# Nanobody substitutions against the RNA-binding protein KhpA

The target is the RNA-binding protein KhpA, from Bacillales: MKTLLETIVRSLVDHPECVVIRETEQQQSITYAIALHHEDVGKVIGKNGRMIQAIRTVVQAANESKKRIDVRIEE

The starting nanobody, numbered sequentially along its chain: EVQLVESGGGLVQPGGSLTLSCAASGFTVSDYKNAWYRQAPGKKRELVAGINRAGSTEYMDSVKGRFTISRDNAKNSVYLQMNSLRAEDTAVYYCATIFGWGSFGDYVTIELYLWGQGTLVTVSS

Structure prediction before any mutation:
């Protein structure tokens, strides 16, 4: 999952070197905290939120765990 | 381009009023939760007021009854009316839109904060 998110996010942004993903695993959930350059936040959102919705759909389809996946994207 | 731009900050005397504005571009502001945060020097950024998609509002205790968050969908903008201002309200105020999907029962949630650049409010005599 982490590598998938890295690949997707780095492909969307102008500053892929600033993309850092931290994974925290708990009993019932996995949290992915994604840091990116402030100028790239809009690119991950996309017009009318279309890009971030597509990212959610891909993560949901790729989730093979029995755990909840929480993705947090911050600058 | 997806962004938020705040305006309306300034210097005001105690007991005075200010209206902060937040203009959104590249998305429809009413499709998401919107909030105002503030950060005073040496302190953590804190939630001041929020408004969800349905229009329901929330406020931190110290501003309740003095501040009002609102949204104007025709102008694609969010506002914070600040009345009865106190020295403790001095801070940089940030508009935020929370791009989030997921609720109770969802197995995948995504949360992303879009922030404006901030606008300074100084309350001083």
């Amino acid at each position: 999952m982490k590598t998938l998110l890295e690949t997707i996010v780095r492909s969307l942004v102008d500053h892929p070197e600033c993309v850092v993903i931290r994974e925290t695993e708990q009993q019932q959930s996995i949290t992915y905290a994604i840091a990116l350059h402030h100028e790239d936040v809009g690119k991950v959102i996309g017009k009318n939120g279309r890009m971030i919705q597509a990212i959610r759909t891909v993560v949901q389809a790729a989730n093979e765990s029995k755990k909840r996946i929480d993705v947090r994207i911050e600058e | 381009e997806v962004q938020l731009v705040e305006s309306g900050g300034g210097l005001v005397q105690p007991g005075g009023s200010l209206t902060l504005s937040c203009a959104a571009s590249g998305f429809t502001v009413s499709d998401y939760k919107n909030a105002w945060y503030r950060q005073a020097p040496g302190k953590k950024r804190e939630l001041v007021a929020g408004i969800n998609r349905a229009g329901s509002t929330e406020y931190m205790d110290s501003v309740k009854g003095r501040f009002t968050i609102s949204r104007d969908n025709a102008k694609n903008s969010v506002y914070l009316q600040m009345n009865s201002l106190r020295a403790e309200d001095t801070a940089v105020y940030y508009c935020a839109t929370i791009f989030g999907w997921g609720s109770f029962g969802d197995y995948v949630t995504i949360e992303l904060y879009l922030w404006g650049q901030g606008t300074l409010v100084t309350v001083s005599s």

All structures and binding effects here are computed, not measured.

## 1. S103G+L112V

Keep or toss S103G+L112V? Keep: predicted binding improves greatly, making this the best design so far.

In the binder's CDR3 loop, Leu112 rests against the target's Val41, Ile45 and Ile73, while the shorter Val112 keeps only the isoleucines. Ser103 has no steady contact, and Gly103 just grazes the target's Arg56. Valine may fit this hydrophobic patch better, or glycine may help the loop bend.

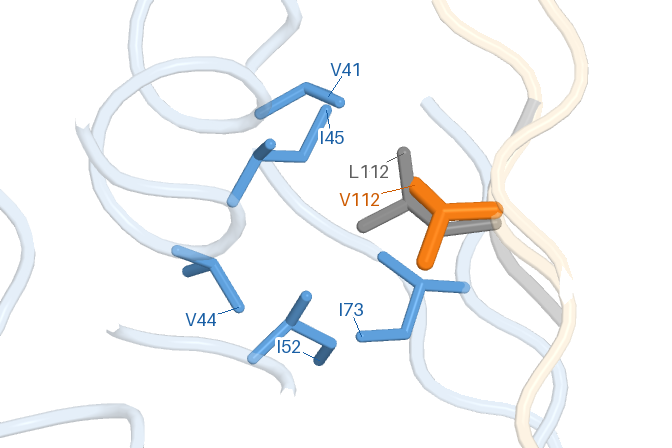
L112V, with the old side chain in gray, the new in orange, and target residues including Val41, Ile45 and Ile73 in blue. Here and below, any dashes link polar atoms that lie close in one sampled model; the text follows the consensus of the predictions, so the two can differ.

## 2. A54G+W101V

Would one expect A54G+W101V to bind less well than the best design so far? Yes, much weaker binding is expected.

The binder's Trp101, in CDR3, lies against the target's Gly49, Ile52 and Gln53, while Ala54, in CDR2, makes no steady contact. The candidate cannot be placed reliably on the target, so its contacts cannot show whether one substitution or the combination is responsible.

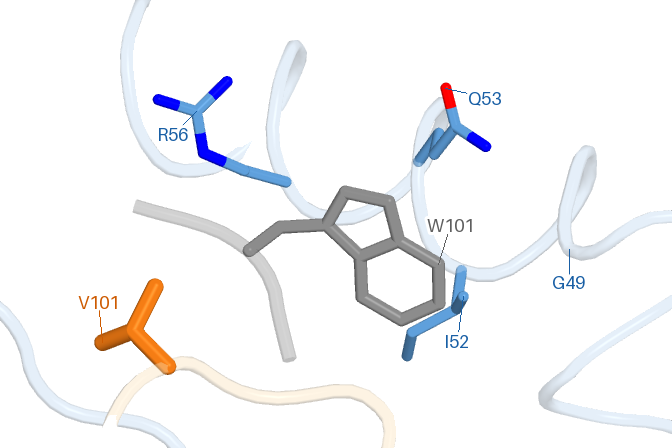
W101V laid onto the earlier design's pose, beside the target's Gly49, Ile52, Gln53 and Arg56.

## 3. G26L+V112L

Does G26L+V112L do anything to binding? Yes, it is predicted to weaken it, and the pair is dropped.

In CDR1, Gly26 forms a backbone hydrogen bond with the target's Asn48 that Leu26 lacks. The binder's framework residue Val2 also loses touch with the target's Ile45 and Gly46. Leu112 regains the target's Val41, and the binder's Ile110 reaches Ile73, but these gains apparently do not compensate.

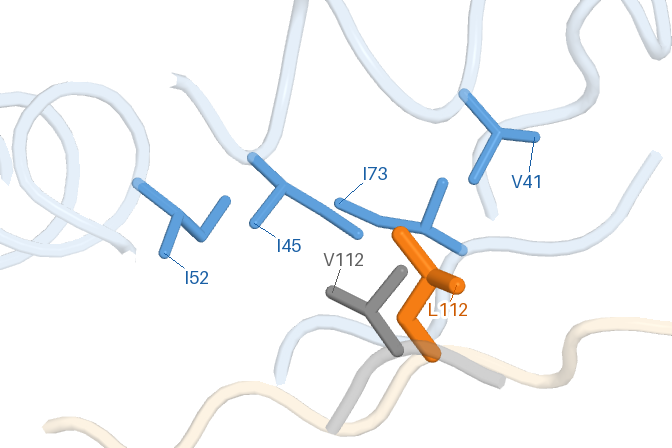
V112L beside the target's Val41, Ile45, Ile52 and Ile73.

## 4. W101S+Y107G

Does W101S+Y107G affect how the nanobody binds? It seems to: modelled binding weakens sharply.

The binder's Tyr107, in CDR3, leans on the target's Arg68 and pairs backbones with Ile69, both in a strand. With Ser101 and Gly107, no dependable complex emerges. Serine offers the target's Ile52 little nonpolar surface, and glycine may leave the pairing segment too flexible.

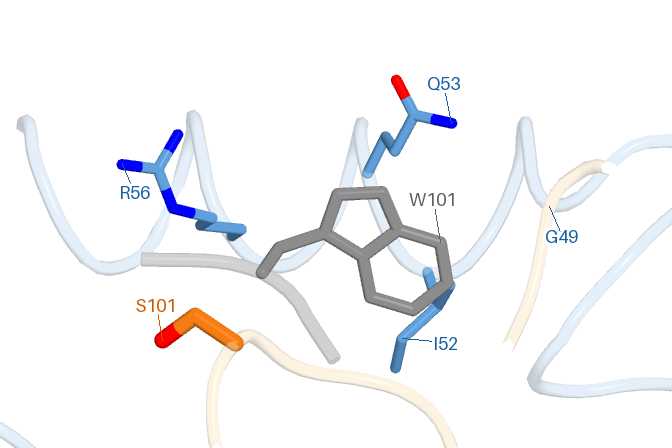
W101S superimposed on the earlier pose, with the target's Gly49, Ile52, Gln53 and Arg56.

## 5. W101S+E111S

Is W101S+E111S one to keep or toss? Toss: computed binding is far worse.

The binder's Glu111 makes backbone hydrogen bonds to the target's Val71 and Ile73. Serine could in principle do the same, yet the candidate finds no convincing position. A small polar residue at binder position 101, beside the target's Ile52, is again a suspect, though E111S cannot be cleared.

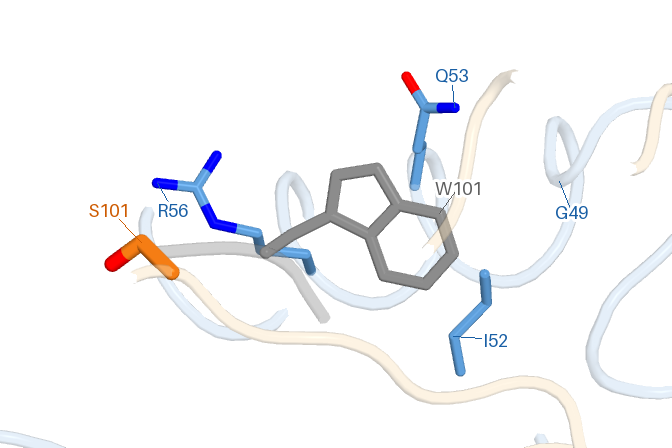
W101S mapped onto the earlier pose, near the target's Ile52, Gln53 and Arg56.

## 6. F99S+Y107G

Should we anticipate weaker binding from F99S+Y107G? Yes, the prediction is for much weaker binding.

Phe99, in CDR3, sets its ring against Ile45 on a target helix. Serine removes that ring, while glycine may loosen the binder's backbone opposite the target's Ile69. Both explanations are inferences, since the candidate's placement is uncertain.

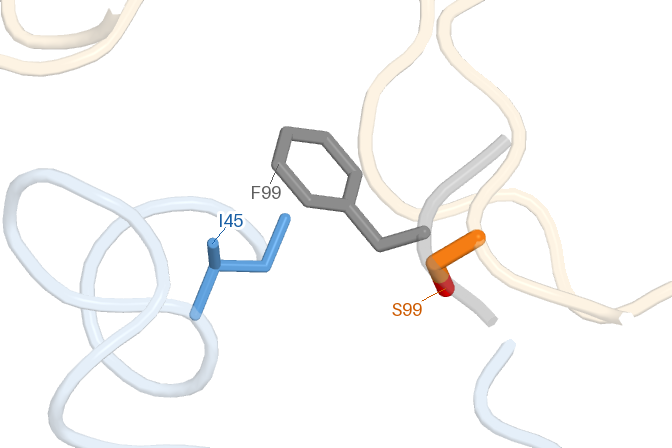
F99S laid onto the earlier pose, next to the target's Ile45.

## 7. F99L+W101S

Does F99L+W101S change binding at all? Yes, it greatly weakens predicted binding.

The binder gives up the aromatic rings that cover the target's Ile45 and Ile52, and no trustworthy binding mode remains. Leucine is still hydrophobic, so suspicion leans toward Ser101. Every candidate carrying it fares badly, although it never appears alone.

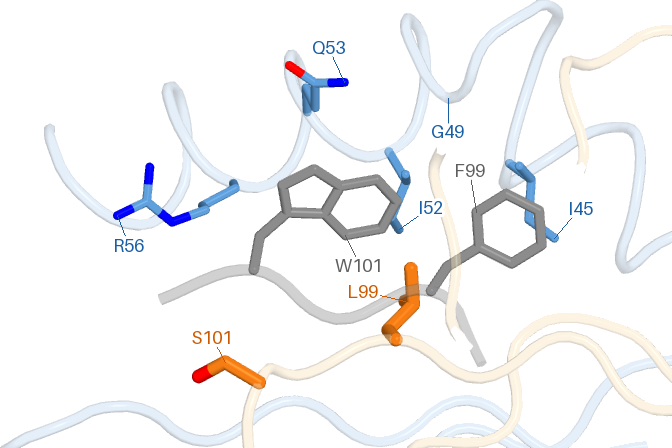
F99L+W101S overlaid on the earlier pose, with the target's Ile45, Ile52 and Gln53.

## 8. G100Q+W101V

Does G100Q+W101V affect the hold on the target? It appears to: predicted binding is far stronger, and this becomes the best design so far.

Val101 keeps tryptophan's contact with the target's Ile52 and trades Gly49 and Gln53 for Arg56. The binder's Ile110 also picks up the target's Ile55. Binder position 100 has no steady contact as either glycine or glutamine.

The same valine fares badly alongside A54G, so context matters. Gln100 may reshape CDR3 so that a compact hydrophobic side chain suits the helix, but the contacts do not establish this.

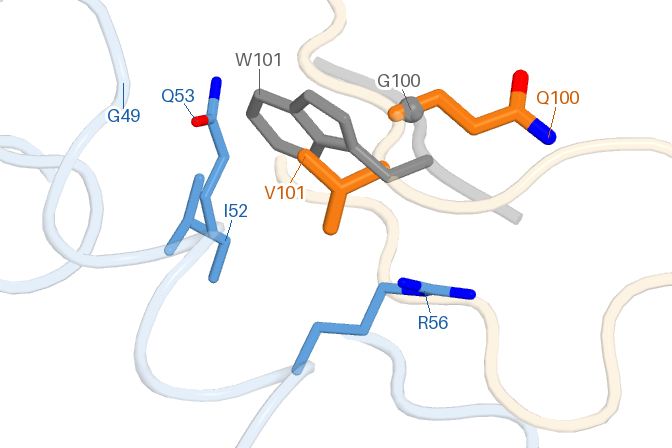
G100Q+W101V with the target's Gly49, Ile52, Gln53 and Arg56.

## 9. F99Y+Y107G

F99Y+Y107G: keep or toss? Toss, because modelled binding falls steeply.

Beforehand, the binder's Phe99 touches the target's Ile45, and Tyr107 bonds to the backbone of its Ile69. Afterward, the complex is too uncertain to read. Tyr99 adds only a hydroxyl, so the flexibility of Gly107 seems the likelier problem.

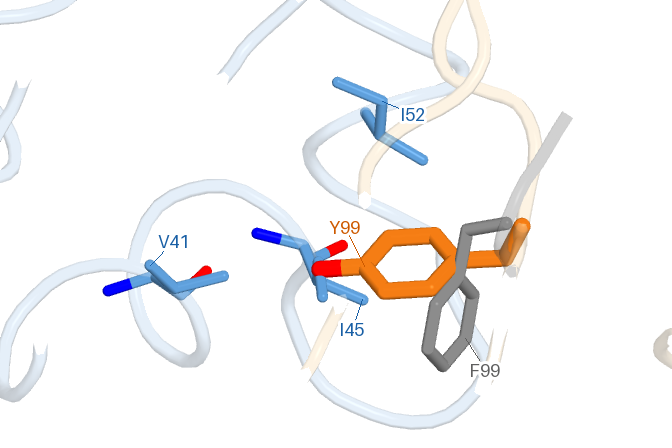
F99Y placed on the earlier pose, near the target's Val41, Ile45 and Ile52.

## 10. V101L+V108E

Would V101L+V108E be expected to trail the best design so far? Yes, its predicted binding is far weaker.

The binder's Val108 nestles among the target's Arg56, Val59, Gln60 and Ile69, where helix meets strand. Glutamate would put a charge in this partly hydrophobic groove, probably at a cost. Leu101 also adds bulk where valine meets the target's Ile52. With no reliable placement, the effects cannot be separated.

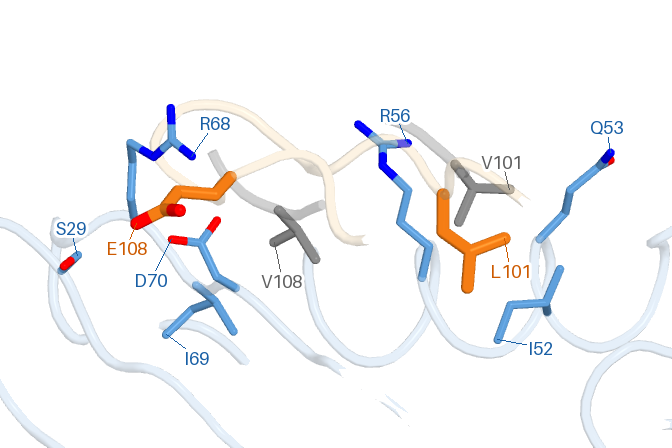
V101L+V108E laid onto the earlier pose, with the target's Ile52, Arg56 and Ile69.

## 11. D106S+Y107G

Does D106S+Y107G make any difference? Yes, it weakens computed binding severely.

The binder's Asp106 forms a salt bridge with the target's Arg56, which uncharged serine cannot replace. Next door, Gly107 may again unsettle the backbone pairing. Either could explain why the candidate has no well-defined position on the target.

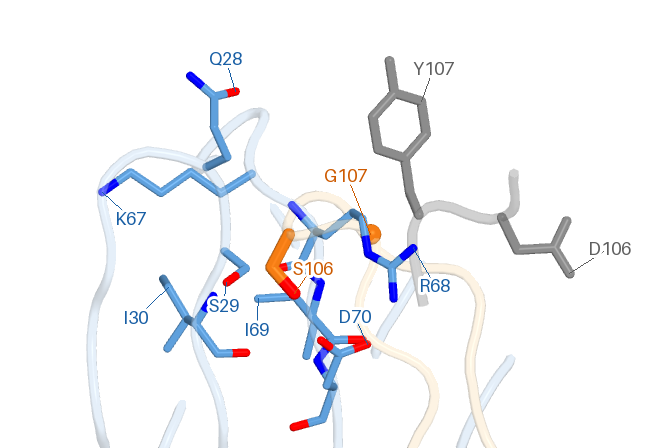
D106S+Y107G superimposed on the earlier pose, near the target's Lys67, Arg68, Ile69 and Asp70.

## 12. Y113M+L114K

Is binding affected by Y113M+L114K? It seems so: predicted binding weakens.

At the end of CDR3, Tyr113 only brushes the target's Val41 and Ile73, whereas Met113 gains a backbone hydrogen bond to Ile73. Lys114, however, meets the target's Val41 instead of Ile45, leucine's partner, and the binder's Val2 loses the target's Gly42 and Gly46. Poorer hydrophobic cover around Ile45 may outweigh the new bond.

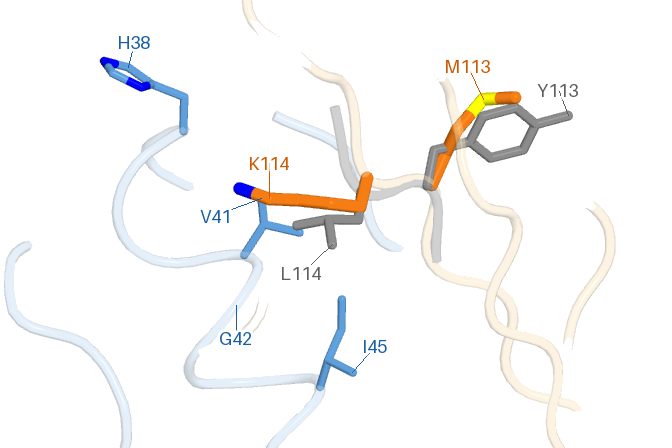
Y113M+L114K beside the target's His38, Val41, Gly42 and Ile45.

## 13. G26W+V108W

Should G26W+V108W be kept or tossed? Tossed: binding is predicted to be much worse.

The binder's Trp26 retains the backbone bond to the target's Asn48 and adds contact with Lys47. Trp108 spreads onto the target's Met1, Asn63 and Val71, but loses valine's packing and backbone hydrogen bond with Arg56. The large ring may fit the groove poorly, though Trp26 could share the blame. Touching more residues does not guarantee a better design.

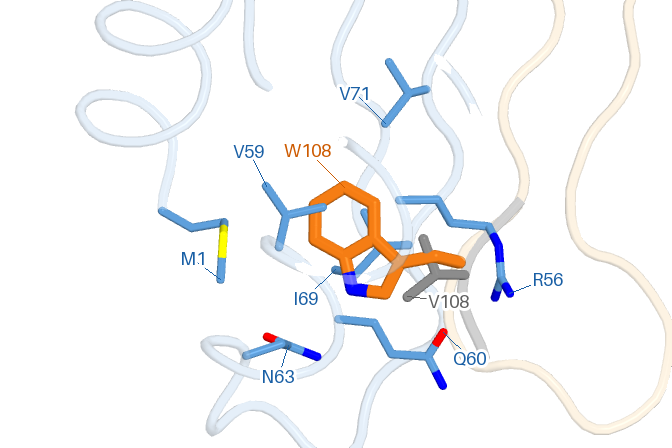
V108W among the target's Met1, Arg56, Val59, Gln60, Asn63, Ile69 and Val71.

## 14. Y107R+T109W

Would one anticipate weaker binding with Y107R+T109W? No, comparable binding is predicted, and the best design so far stays in place.

The binder's Arg107 keeps the backbone bond to the target's Ile69, and Trp109 keeps those to Ile69 and Val71. Only threonine's hydrogen bond to the target's Asp70 disappears. This stretch seems to work mainly through its backbone, suggesting that any harm from Gly107 reflects flexibility more than the missing ring.

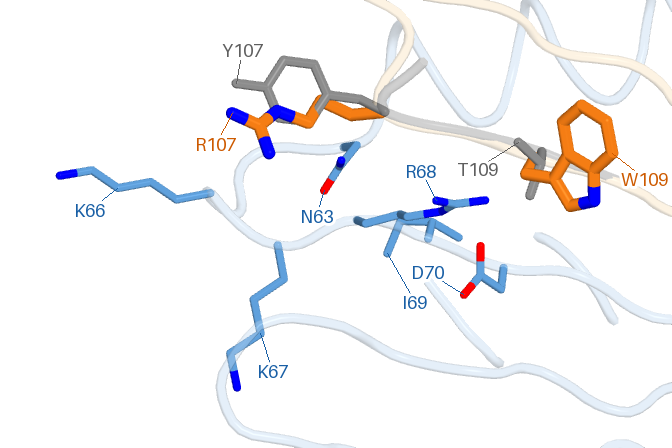
Y107R+T109W alongside the target's Lys67, Arg68, Ile69 and Asp70.

## 15. Y107Q+I110K

Does Y107Q+I110K do anything to binding? Yes, modelled binding becomes far weaker.

The binder's Ile110 sits among the target's Ile52, Ile55, Arg56 and Val71. Lysine would bring a positive charge into a mostly nonpolar site beside an arginine, and the candidate yields no credible complex. Since binder position 107 can accept arginine, I110K is the likelier cause.

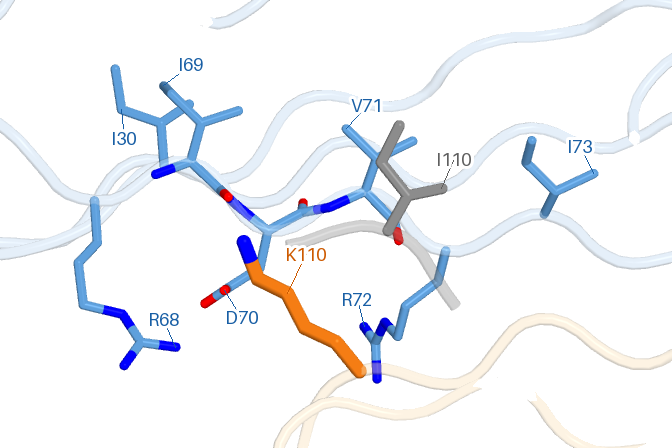
I110K laid onto the earlier pose, with the target's Ile69, Val71, Arg72 and Ile73.

## 16. G26E+F99Y

Does G26E+F99Y alter how the target is bound? Apparently so: predicted binding weakens, and neither substitution is kept.

The binder's Glu26 preserves the backbone bond to the target's Asn48. Tyr99 still meets the target's Ile45, adds Gly49 and Ile52, and hydrogen-bonds to the Gly49 backbone. The binder's Tyr113 also gains a backbone bond to the target's Ile73. These contacts do not explain the decline.

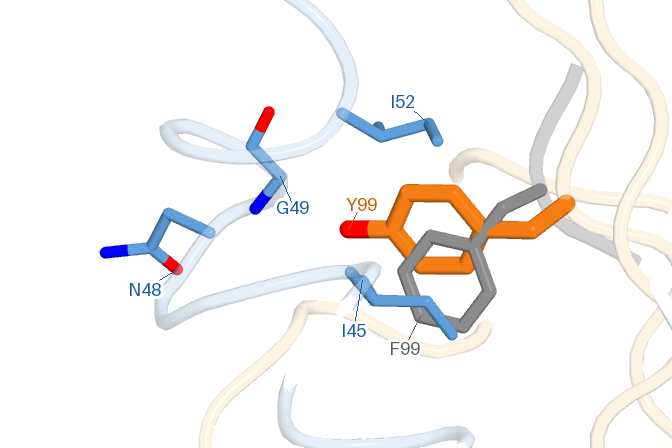
F99Y beside the target's Ile45, Asn48, Gly49 and Ile52.

## What KhpA wants from a binder

The best design overall carries G100Q+W101V+S103G+L112V and is predicted to bind far better than the start: EVQLVESGGGLVQPGGSLTLSCAASGFTVSDYKNAWYRQAPGKKRELVAGINRAGSTEYMDSVKGRFTISRDNAKNSVYLQMNSLRAEDTAVYYCATIFQVGGFGDYVTIEVYLWGQGTLVTVSS

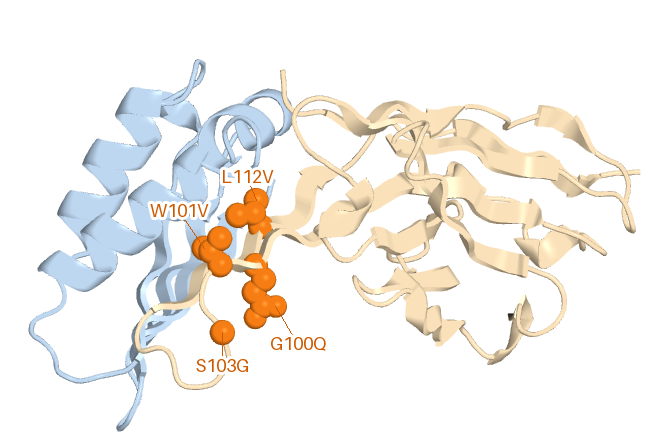
The whole final complex, with the target in pale blue, the binder in pale orange and side chains that differ from the start as orange spheres.

The predictions favor a CDR3 that pairs with a target strand, using the backbones of binder residues 107, 109 and 111 to bond with the target's Ile69, Val71 and Ile73. Side chains at 107 and 109 have some freedom, but every candidate with Gly107 fares badly.

Between those positions, they favor branched hydrophobic side chains, Val108 and Ile110, in the groove between the target's helix and strand. The binder's Val2, Phe99, Val112 and Leu114 give nonpolar cover to the target's Ile45, and Val101 suits its Ile52 when accompanied by Gln100. On the polar side, the binder's acidic Asp106 meets the target's Arg56, and the backbone of Gly26 meets its Asn48.

The predictions lean against charges at binder positions 108, 110 and 114, tryptophan at 108, serine at 99 or 101, and replacing Gly26. Because the substitutions come in pairs, each of these single-position preferences remains an inference.